The starting design is an antibody Fv aimed at small ribosomal subunit protein bS20 from Borreliella burgdorferi. As modelled, it has no settled position on the target, so none of its contacts can be trusted. All structures here, and all judgments of whether a mutation raises, lowers or preserves binding, are computed rather than measured.

Target sequence: MRKNASALKRSRQNLKRKIRNVSVKSELKTIEKRCINMIKAGKKDEAIEFFKFVAKKLDTAARKRIIHKNKAARKKSRLNVLLLK

Starting design: VH: EVQLVQSGAEVKKPGASVKVSCKASGYNFTGFALHWVRQAPGQGLEWIGGIIPIYDTAKYRQKFQGRVTMTADTSTSTVYMELSSLRSEDTAVYYCARRLRTPDPRRITAPFGVWGQGTLVTVSS VL: DVQVTQSPSSLSASVGDRVTITCRSSQSLDDEFYPNALSWYLHKPGKAPQLLIYEASTRASGVPDRFSGSGSGTDFTLTISSLQPEDFATYYCMQYKTVERTFGQGTKVEIK

Here is the predicted structure of the unmutated complex.
């Protein structure tokens, strides 16, 4: 039971980390979509300023290994192309 | 009134670097990308690259990759273009430009509507 | 990546003449968000380029109505219906479908 208690503690900590990671990934999708919708709605100047926030969130998630750094780079590159056009 | 005012003409020797400035006024500087275009004597117009000032993120034409750096200073509303390892064929008038604000703001791309006055850079031995 | 080619490279004309310049793109300039991402510029020595036409046919603010644009997809035309003394200049088409803007090689319109 002591080994099982330590395993149960580790299992609960792993679940909390999974839930946090899913929540962060969901937030990233939401703010990325908002940035794109701002561009499509003709609010490009607001979208450029919002992009700084989106880029920071993507970089933080990549640093914490919640998403792969290549995924963060691709998403930033897509937004950067839309903003430079 | 939207204005882009560039630094004065420069004369450089081959192998040197040049840094041209473009000061923006009359609009929200952090809300627009700025681009650089040049024209060498007897040549057409050539896009060099563009920068998003608030994030200090740039994209360059491939032929300039590794020799050009674009930066922005939001406190002075100024974009800089630095071109290194200068050659005689880099002699040109360099322009900064901003996209046109179209009547339908939902346009994602736009042509250049506002231009700086140009900066002559001469590279000679 | 997207190339645009102008024709002719130069021409001689008199005041009052009708002038036609063509621009051909290596790929369609219809974007999912923009129709016909092609613009025309007038450029004189010592001055900045001046936008004349965008979206192939829309005249920029303050541009005289003797300047008109037409075409779609890959083939575009700038027409000056009656050339004026101030119209002797070099004209450029530019595609803006991609971040990397590309210009035609230019058409120099000279006084005959």
């Amino acid at each position: 039971m002591r080994k099982n208690a330590s395993a149960l503690k580790r299992s609960r900590q792993n679940l909390k980390r999974k839930i946090r990671n899913v929540s962060v990934k969901s937030e990233l999708k939401t703010i990325e979509k908002r940035c794109i919708n701002m561009i499509k709605a003709g609010k490009k100047d607001e979208a450029i300023e919002f992009f700084k926030f989106v880029a920071k969130k993507l970089d933080t998630a990549a640093r914490k290994r919640i998403i792969h750094k290549n995924k963060a780079a691709r998403k930033k590159s897509r937004l950067n192309v839309l903003l430079l056009k | 009134e939207v204005q882009l005012v560039q630094s004065g003409a420069e004369v450089k020797k081959p192998g040197a670097s040049v840094k041209v400035s473009c000061k923006a006024s009359g609009y929200n500087f952090t809300g627009f990308a700025l681009h650089w275009v040049r024209q060498a004597p007897g040549q057409g117009l050539e896009w060099i690259g563009g920068i998003i000032p608030i994030y200090d993120t740039a994209k360059y034409r491939q032929k300039f990759q590794g020799r050009v750096t674009m930066t922005a200073d939001t406190s002075t509303s100024t974009v800089y273009m630095e071109l290194s390892s200068l050659r005689s064929e880099d002699t040109a008038v360099y322009y900064c430009a901003r996209r046109l604000r179209t009547p339908d703001p939902r346009r994602i791309t736009a042509p250049f509507g506002v231009w700086g006055q140009g900066t002559l850079v001469t590279v000679s031995s | 990546d997207v190339q645009v080619t102008q024709s002719p490279s130069s021409l001689s004309a008199s005041v009052g003449d009708r002038v036609t310049i063509t621009c051909r793109s290596s790929q369609s300039l219809d974007d999912e968000f923009y129709p016909n991402a092609l613009s025309w510029y007038l450029h004189k020595p010592g001055k900045a380029p001046q936008l004349l036409i965008y979206e192939a046919s829309t005249r920029a603010s303050g541009v005289p109505d003797r300047f008109s644009g037409s075409g779609s997809g890959t083939d575009f035309t700038l027409t000056i219906s009656s050339l004026q003394p101030e119209d002797f200049a070099t004209y450029y088409c530019m595609q803006y479908k991609t971040v990397e803007r590309t210009f035609g090689q230019g058409t120099k319109v000279e006084i005959k």

Numbering runs sequentially along each chain, without an antibody scheme. Binder residues are marked VH or VL, and the parent is the best design at the time of each trial.

## Trial 1

VH Y55F removes a hydroxyl in CDR-H2, while VH R106T and A110S put small polar side chains in CDR-H3. The variant is thought to bind about as well as the parent. It too lacks a reliable pose, and the mutations are not kept.

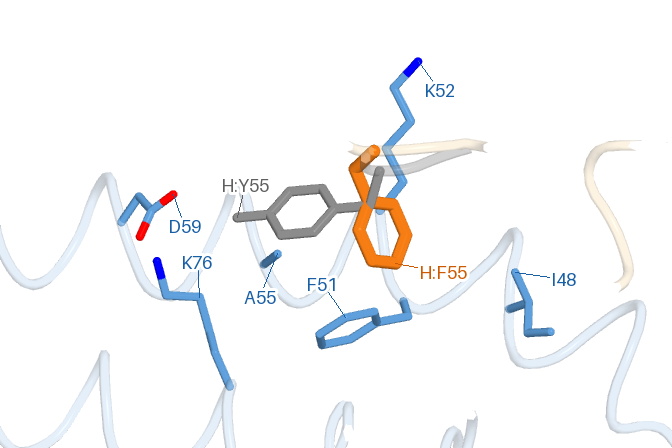
VH Y55F near target F51, K52 and K76, with the old side chain gray, the new one orange and target residues blue. These views use one predicted model apiece and draw its polar contacts as dashes; the description keeps to bonds found in a majority of the models.

## Trial 2

VH F32Y, I108S and T109S join VL V99S, trading hydrophobic surface for hydroxyls. Calculations indicate that the set disfavors complex formation. Neither design docks convincingly, so contacts cannot explain why.

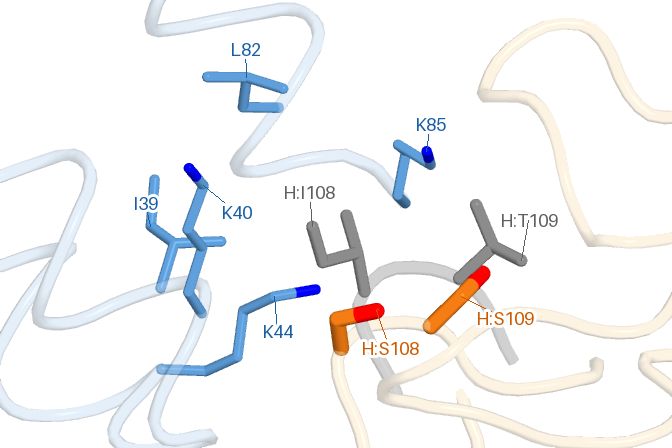
VH I108S and T109S with target I39, K40, K44, L82 and K85.

## Trial 3

VH A33M, Y55M and R99W place a hydrophobic side chain in each VH CDR. This variant is predicted to associate about as readily as the parent. Its placement stays uncertain, and the parent is retained.

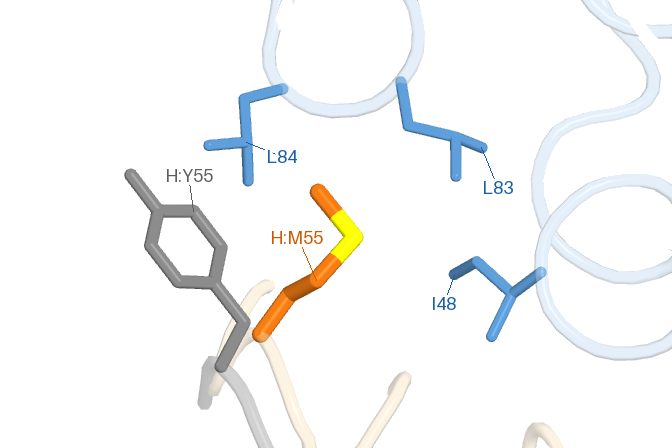
VH Y55M near target I48, L83 and L84, with the parent overlaid on the new pose.

## Trial 4

VH D56G, T102L and R106Y remove two charges and add nonpolar surface to CDR-H3. So mutated, the binder is expected to bind less strongly. There is no dependable interface from which to infer a cause.

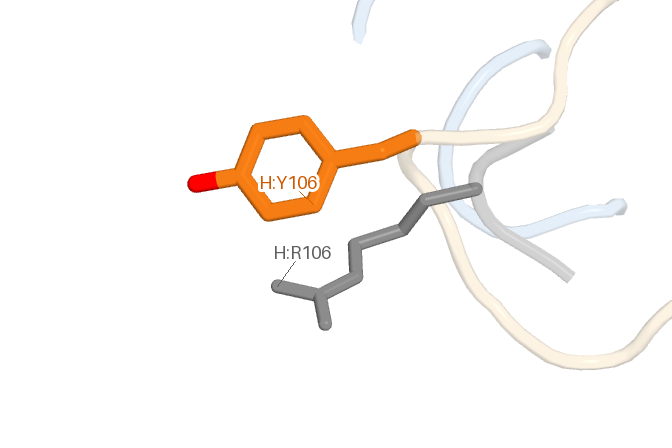
VH R106Y with the parent overlaid and no target residue close enough to draw.

## Trial 5

VH I51L and the charge reversal VH R99E come with VL D31W and V99S. The modelled binder now binds less readily. Its pose is again unresolved, and the starting design remains the parent.

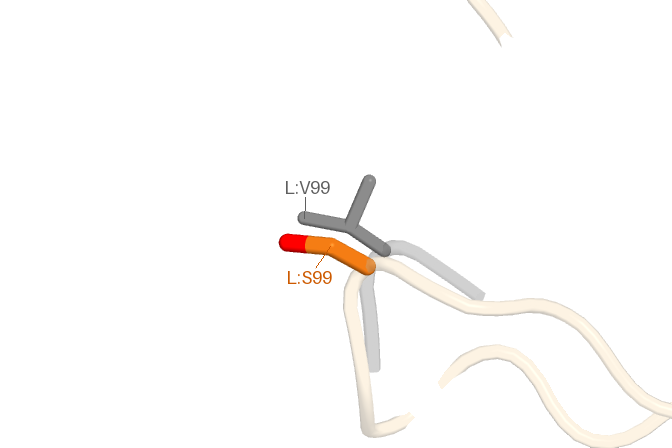
VL V99S with the parent overlaid and no target residue within drawing range.

## Trial 6

VH A33T and A110S give hydroxyls to two alanine positions with no established contacts. Compared with the parent, the pair is predicted to enhance affinity, and both are carried forward.

A defined pose appears at the target's C-terminus. VH T33 rests against target L84, and VH S110 forms a backbone-to-backbone hydrogen bond with target K85. Small side chains may suit this close approach, although that bond does not itself require serine.

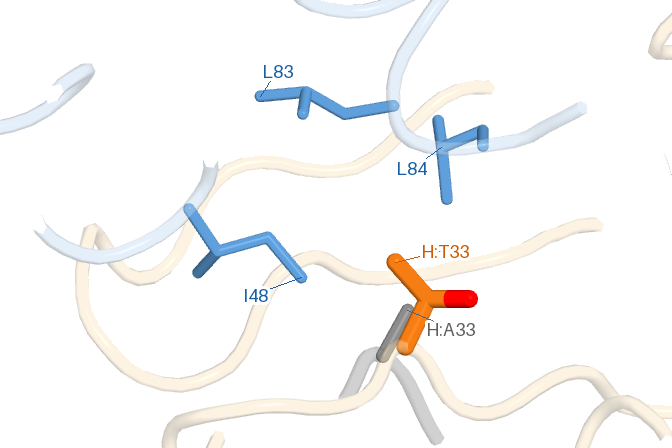
VH A33T beside target I48, L83 and L84.

## Trial 7

VH T33A reverts the threonine lying against target L84, and VH L34I alters a residue with no lasting target contact. The variant is thought to be about as able to bind as the parent, which stays.

VH A33 only grazes target I48, L83 and L84. VH Y55 shifts from target K52 to K76, and VL V99 gains contact with target K85. The threonine seems dispensable, perhaps because other contacts adjust.

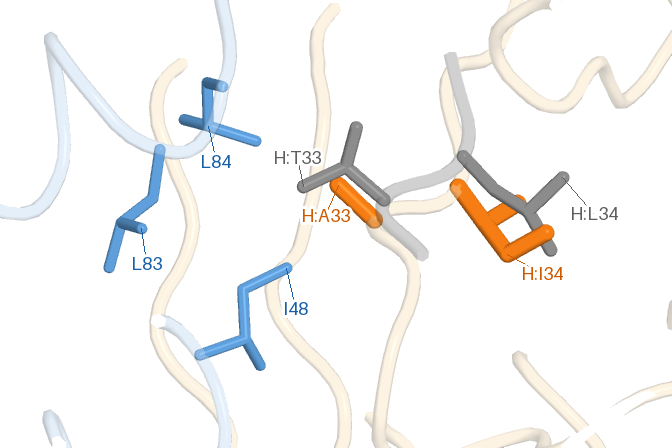
VH T33A and L34I with target I48, L83 and L84.

## Trial 8

VH G31N replaces a glycine that skims target K44, D45 and I48, and VL T98S trims a residue that brushes target K85. VH A58P and P111V change positions without steady contacts. By calculation, the set favors complex formation, and all four enter the parent.

VH N31 now lies against target D45, while the other three sites engage no more than before. VH Y55 and T57 pick up target N80, although VH Y55 leaves target K52 and A55. The gain could reflect the added side chain or loops reshaped by the proline changes.

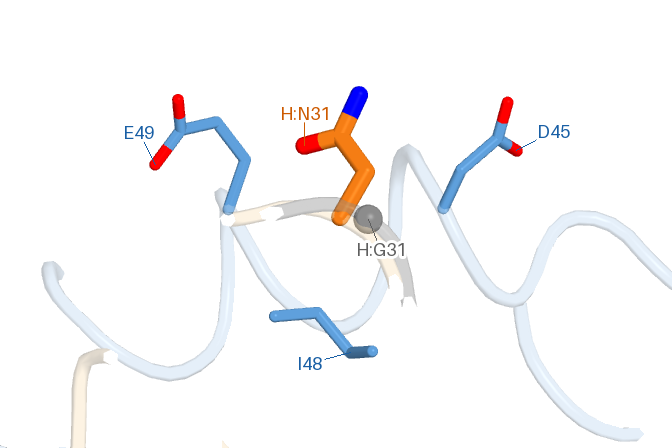
VH G31N beside target D45, I48 and E49.

## Trial 9

VH T33K, VH K59Y and VL R101E all replace residues touching target L84. VH K59 also meets target V81 and hydrogen-bonds to S77, while VL R101 leans on target K85. The variant is predicted to associate less readily and is dropped.

The pose changes: VH K33 meets target D45, VL E101 forms a salt bridge with target K43, and VH Y59 has no steady partner. The new charges probably suit other sites better than the nonpolar surface around target L84.

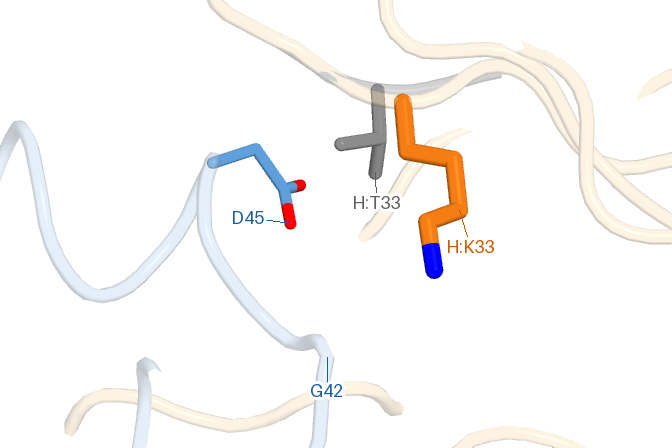
VH T33K near target G42 and D45, with the parent overlaid.

## Trial 10

VH T33A again shortens the contact with target L84. It comes with VH F29I, at a noncontacting position, and VH P105G, where proline grazes target A41 and G42. With these mutations, binding is expected to be about as strong, and the parent stands.

VH A33 and G105 touch the target only lightly, and VH I29 makes no steady contact. Again, alanine appears adequate at VH position 33.

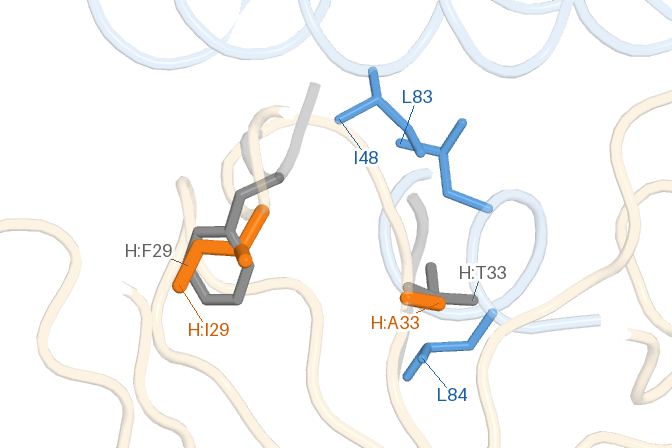
VH T33A and F29I with target I48, L83 and L84.

## Trial 11

VH N31R and F32I change residues that respectively contact target D45 and brush I48. VH S110W replaces a serine hydrogen-bonded to target K44 and the K85 backbone. The binder is now predicted to bind far less readily, and the set is discarded.

No reliable pose remains. Tryptophan may be too large for the space beside the target's C-terminus, though its effect is not isolated.

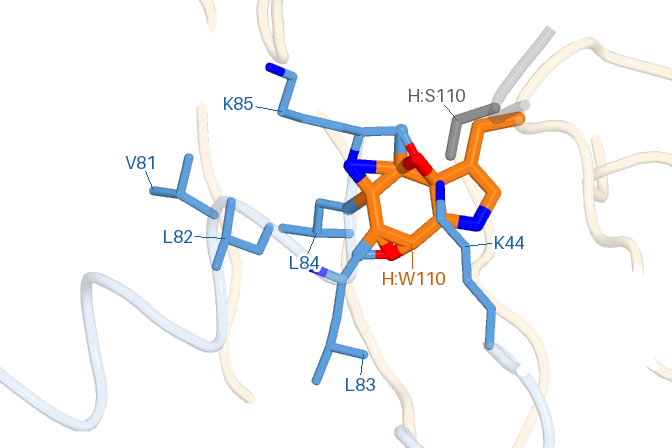
VH S110W with target K44 and V81 through K85.

## Trial 12

VH R107Y and VL P35K replace residues without steady contacts, and VH I108V shortens one resting on target G42 and K44. The combination is predicted to enhance affinity greatly and becomes the parent.

VH Y107 lies across target A41, G42 and K43. VH V108 makes backbone hydrogen bonds with target G42 and K44 and touches D45, while VL K35 stays unengaged. Elsewhere, VH T30 gains a hydrogen bond to target K52. A flat ring beside a smaller branched residue plausibly lets CDR-H3 fit closely around this turn between helices.

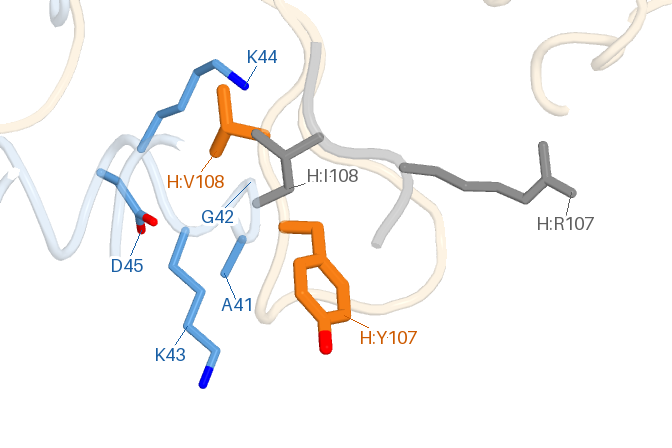
VH I108V and R107Y against target A41 through D45, with the parent overlaid.

## Trial 13

VH R99Y and VL R101M replace arginines that hydrogen-bond to the backbone of the target's last three residues. VH R106L and T109D alter glancing contacts around target G42 to D45. Calculations find the set roughly neutral toward complex formation, and it is not kept.

VH Y99 presses on target L84 and K85, VL M101 brushes them, and VH L106 and D109 have no steady partners. Packing may make up for the lost hydrogen bonds, so neither arginine looks essential.

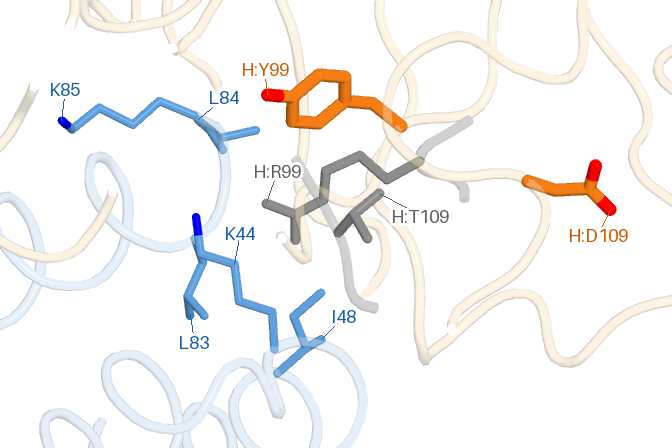
VH R99Y and T109D with target K44, I48, L83, L84 and K85.

## Trial 14

VH T30W, F32Y, T33Y and S110W all add bulk. The old residues touch target K52, D45, L84 and K85, respectively. This variant is thought to be far less able to bind and is set aside.

The Fv moves: VH Y33 and W110 both hydrogen-bond to target D45, VH Y32 meets target E49, and VH W30 finds no steady contact. Large rings at VH positions 33 and 110 probably cannot fit against the C-terminus.

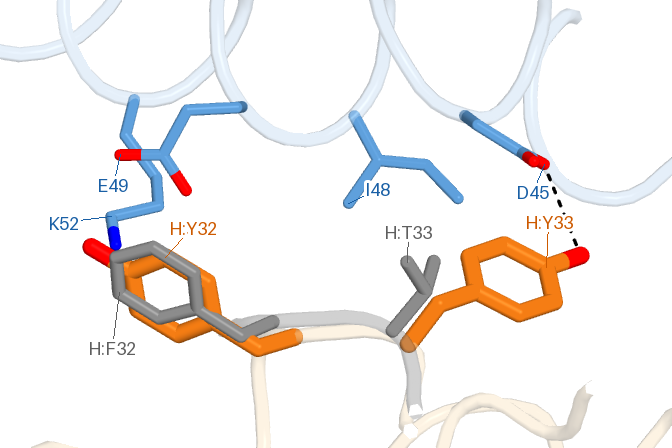
VH T33Y and F32Y near target D45, I48, E49 and K52, with the parent overlaid.

## Trial 15

VH G50Y enlarges a glycine that grazes target L84. VH Y55D removes a ring from target F51, K76 and N80, and VH Y107T removes one from the target's A41 to K43 turn. The variant is modelled as associating far less readily, so the parent stays.

In an altered pose, VH Y50 and D55 make only faint contacts and VH T107 has no steady one. Losing both broad packing surfaces is a likely cause, though crowding at VH position 50 may contribute.

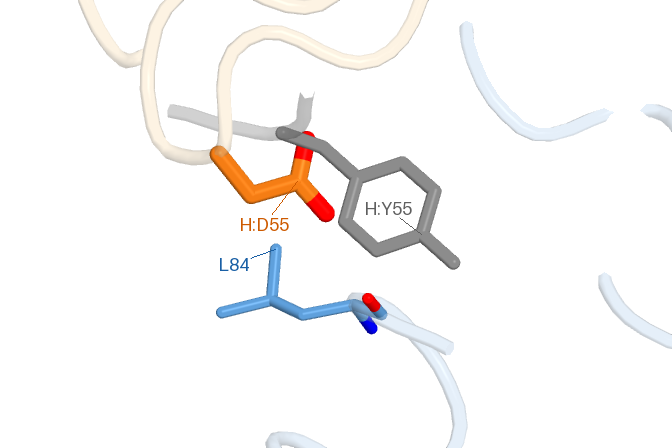
VH Y55D near target L84, with the parent overlaid.

## Trial 16

VH Y55L and Y107T remove the same two rings. VH N31E replaces a contact with target D45, E49 and K52, and VH K59Y one with target V81 and L84. Mutated this way, the binder is expected to bind much less strongly and is not retained.

The Fv again sits differently. VH E31 forms a salt bridge with target K52 and VH L55 reaches target L83 and L84, but VH Y59 only skims target D45 and VH T107 is disengaged. The new contacts apparently cannot replace the original packing.

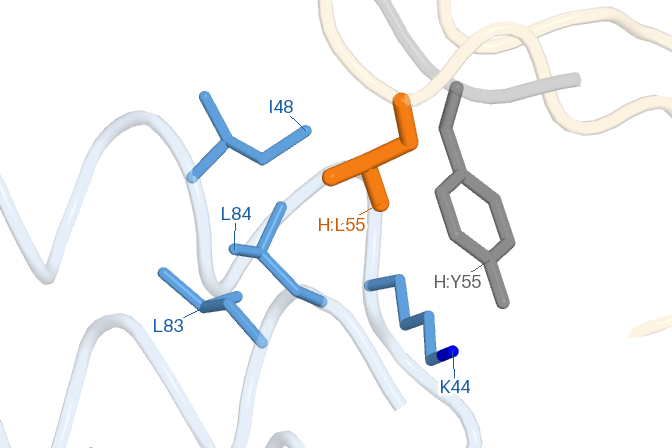
VH Y55L near target K44, I48, L83 and L84, with the parent overlaid.

## Trial 17

VH T30A removes a hydroxyl from a residue hydrogen-bonded to target K52, and VH I52S shrinks one packed against target N80, L83 and L84. VH G50W and VL R101W put tryptophans at two more positions bordering target L84. The computed binder now binds far less readily, and the parent is kept.

The pose becomes uncertain. Lost hydrophobic contact and added bulk around target L84 could each be responsible.

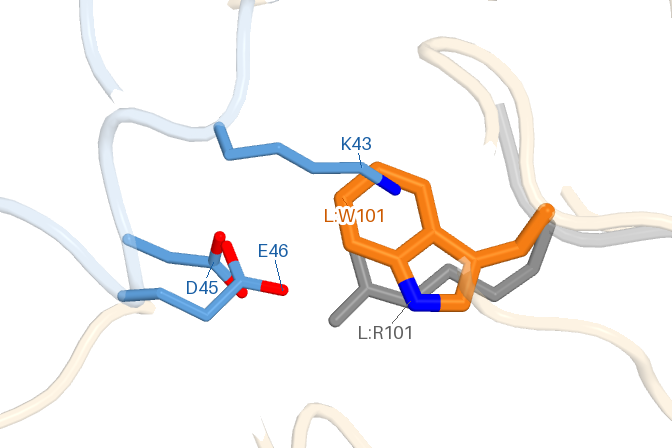
VL R101W near target K43, D45 and E46, with the parent overlaid.

## Trial 18

VH I52M changes the isoleucine on target N80, L83 and L84, and VH I54Y changes the one on target F51 and K52. Relative to the parent, the pair is predicted to reduce affinity sharply and is dropped.

VH M52 reaches target I48 and F51 but leaves L84, while VH Y54 keeps the same partners. VH R99 trades its hydrogen bonds to the target backbone for a salt bridge with target D45. The longer side chains may disturb the fit at the C-terminus, but the contacts do not fully explain so large a loss.

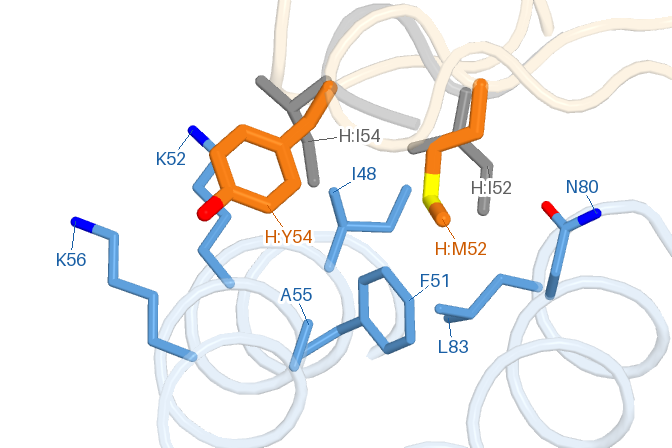
VH I52M and I54Y among target I48, F51, K52, N80 and L83.

## Trial 19

VH N31S shortens the residue on target D45, E49 and K52. VH I52L moves a side-chain branch beside target L83 and L84, and VL R101V removes the arginine on target L84 and K85. The variant is thought to be much less able to bind and is not kept.

It has no dependable pose. Since leucine preserves hydrophobicity, shape may matter at VH position 52, although either accompanying mutation could also account for the loss.

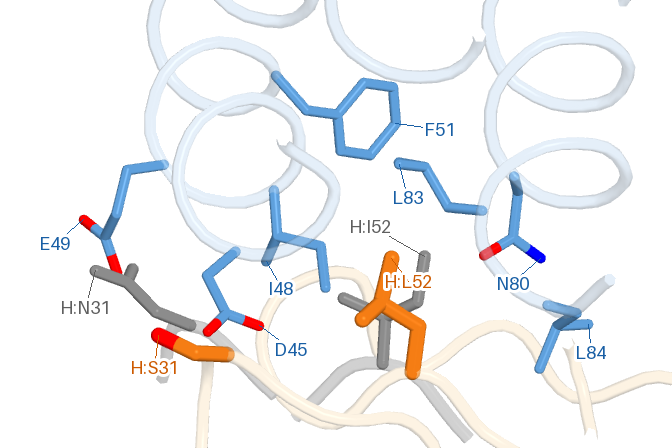
VH I52L and N31S with target D45, I48, E49, F51, N80, L83 and L84.

## What the predictions favor

The overall best design comes from trial 12, with a confidently modelled interface and far better predicted binding than the start. It carries VH G31N, A33T, A58P, R107Y, I108V, A110S and P111V, plus VL P35K and T98S.

Final design: VH: EVQLVQSGAEVKKPGASVKVSCKASGYNFTNFTLHWVRQAPGQGLEWIGGIIPIYDTPKYRQKFQGRVTMTADTSTSTVYMELSSLRSEDTAVYYCARRLRTPDPRYVTSVFGVWGQGTLVTVSS VL: DVQVTQSPSSLSASVGDRVTITCRSSQSLDDEFYKNALSWYLHKPGKAPQLLIYEASTRASGVPDRFSGSGSGTDFTLTISSLQPEDFATYYCMQYKSVERTFGQGTKVEIK

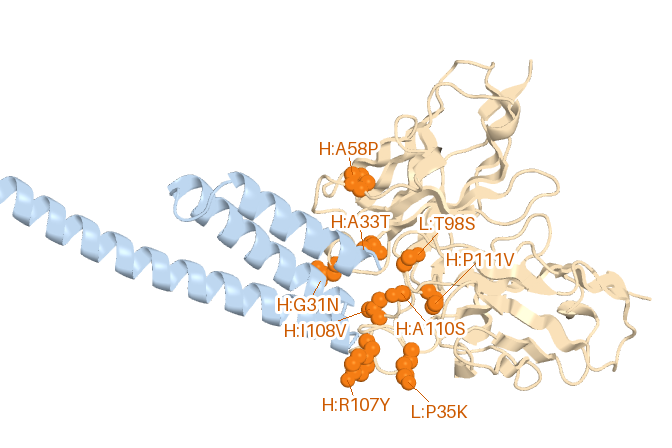
The final complex, with the target pale blue, the binder pale orange and side chains that differ from the start as orange spheres.

The predictions favor a binder that wraps the target's C-terminus and the turn around target G42. Every trial combines mutations, so preferences at single positions are inferences.

Around target L83 to K85, they favor isoleucine at VH 52 and small residues nearby: threonine or alanine at VH 33, glycine at VH 50 and serine at VH 110. VH K59 rests on target V81 and L84. VH R99 and VL R101 hydrogen-bond to the target backbone, though tyrosine and methionine, respectively, are tolerated together. VL D31 pairs with target K85, which VL Y34 also contacts.

At the turn, the preference is for an aromatic ring at VH 107 beside a compact valine at VH 108. On the helices, VH I54 and Y55 cover target F51, and VL F33 covers target I36, I39 and L82. Polar VH T30 and N31 hydrogen-bond to target K52, while salt bridges join VH R101 to target D45 and VL E32 to target K40.

The predictions disfavor combinations that put bulky residues at VH 33, 50 or 110, replace VH I52, or strip the rings from VH Y55 and Y107.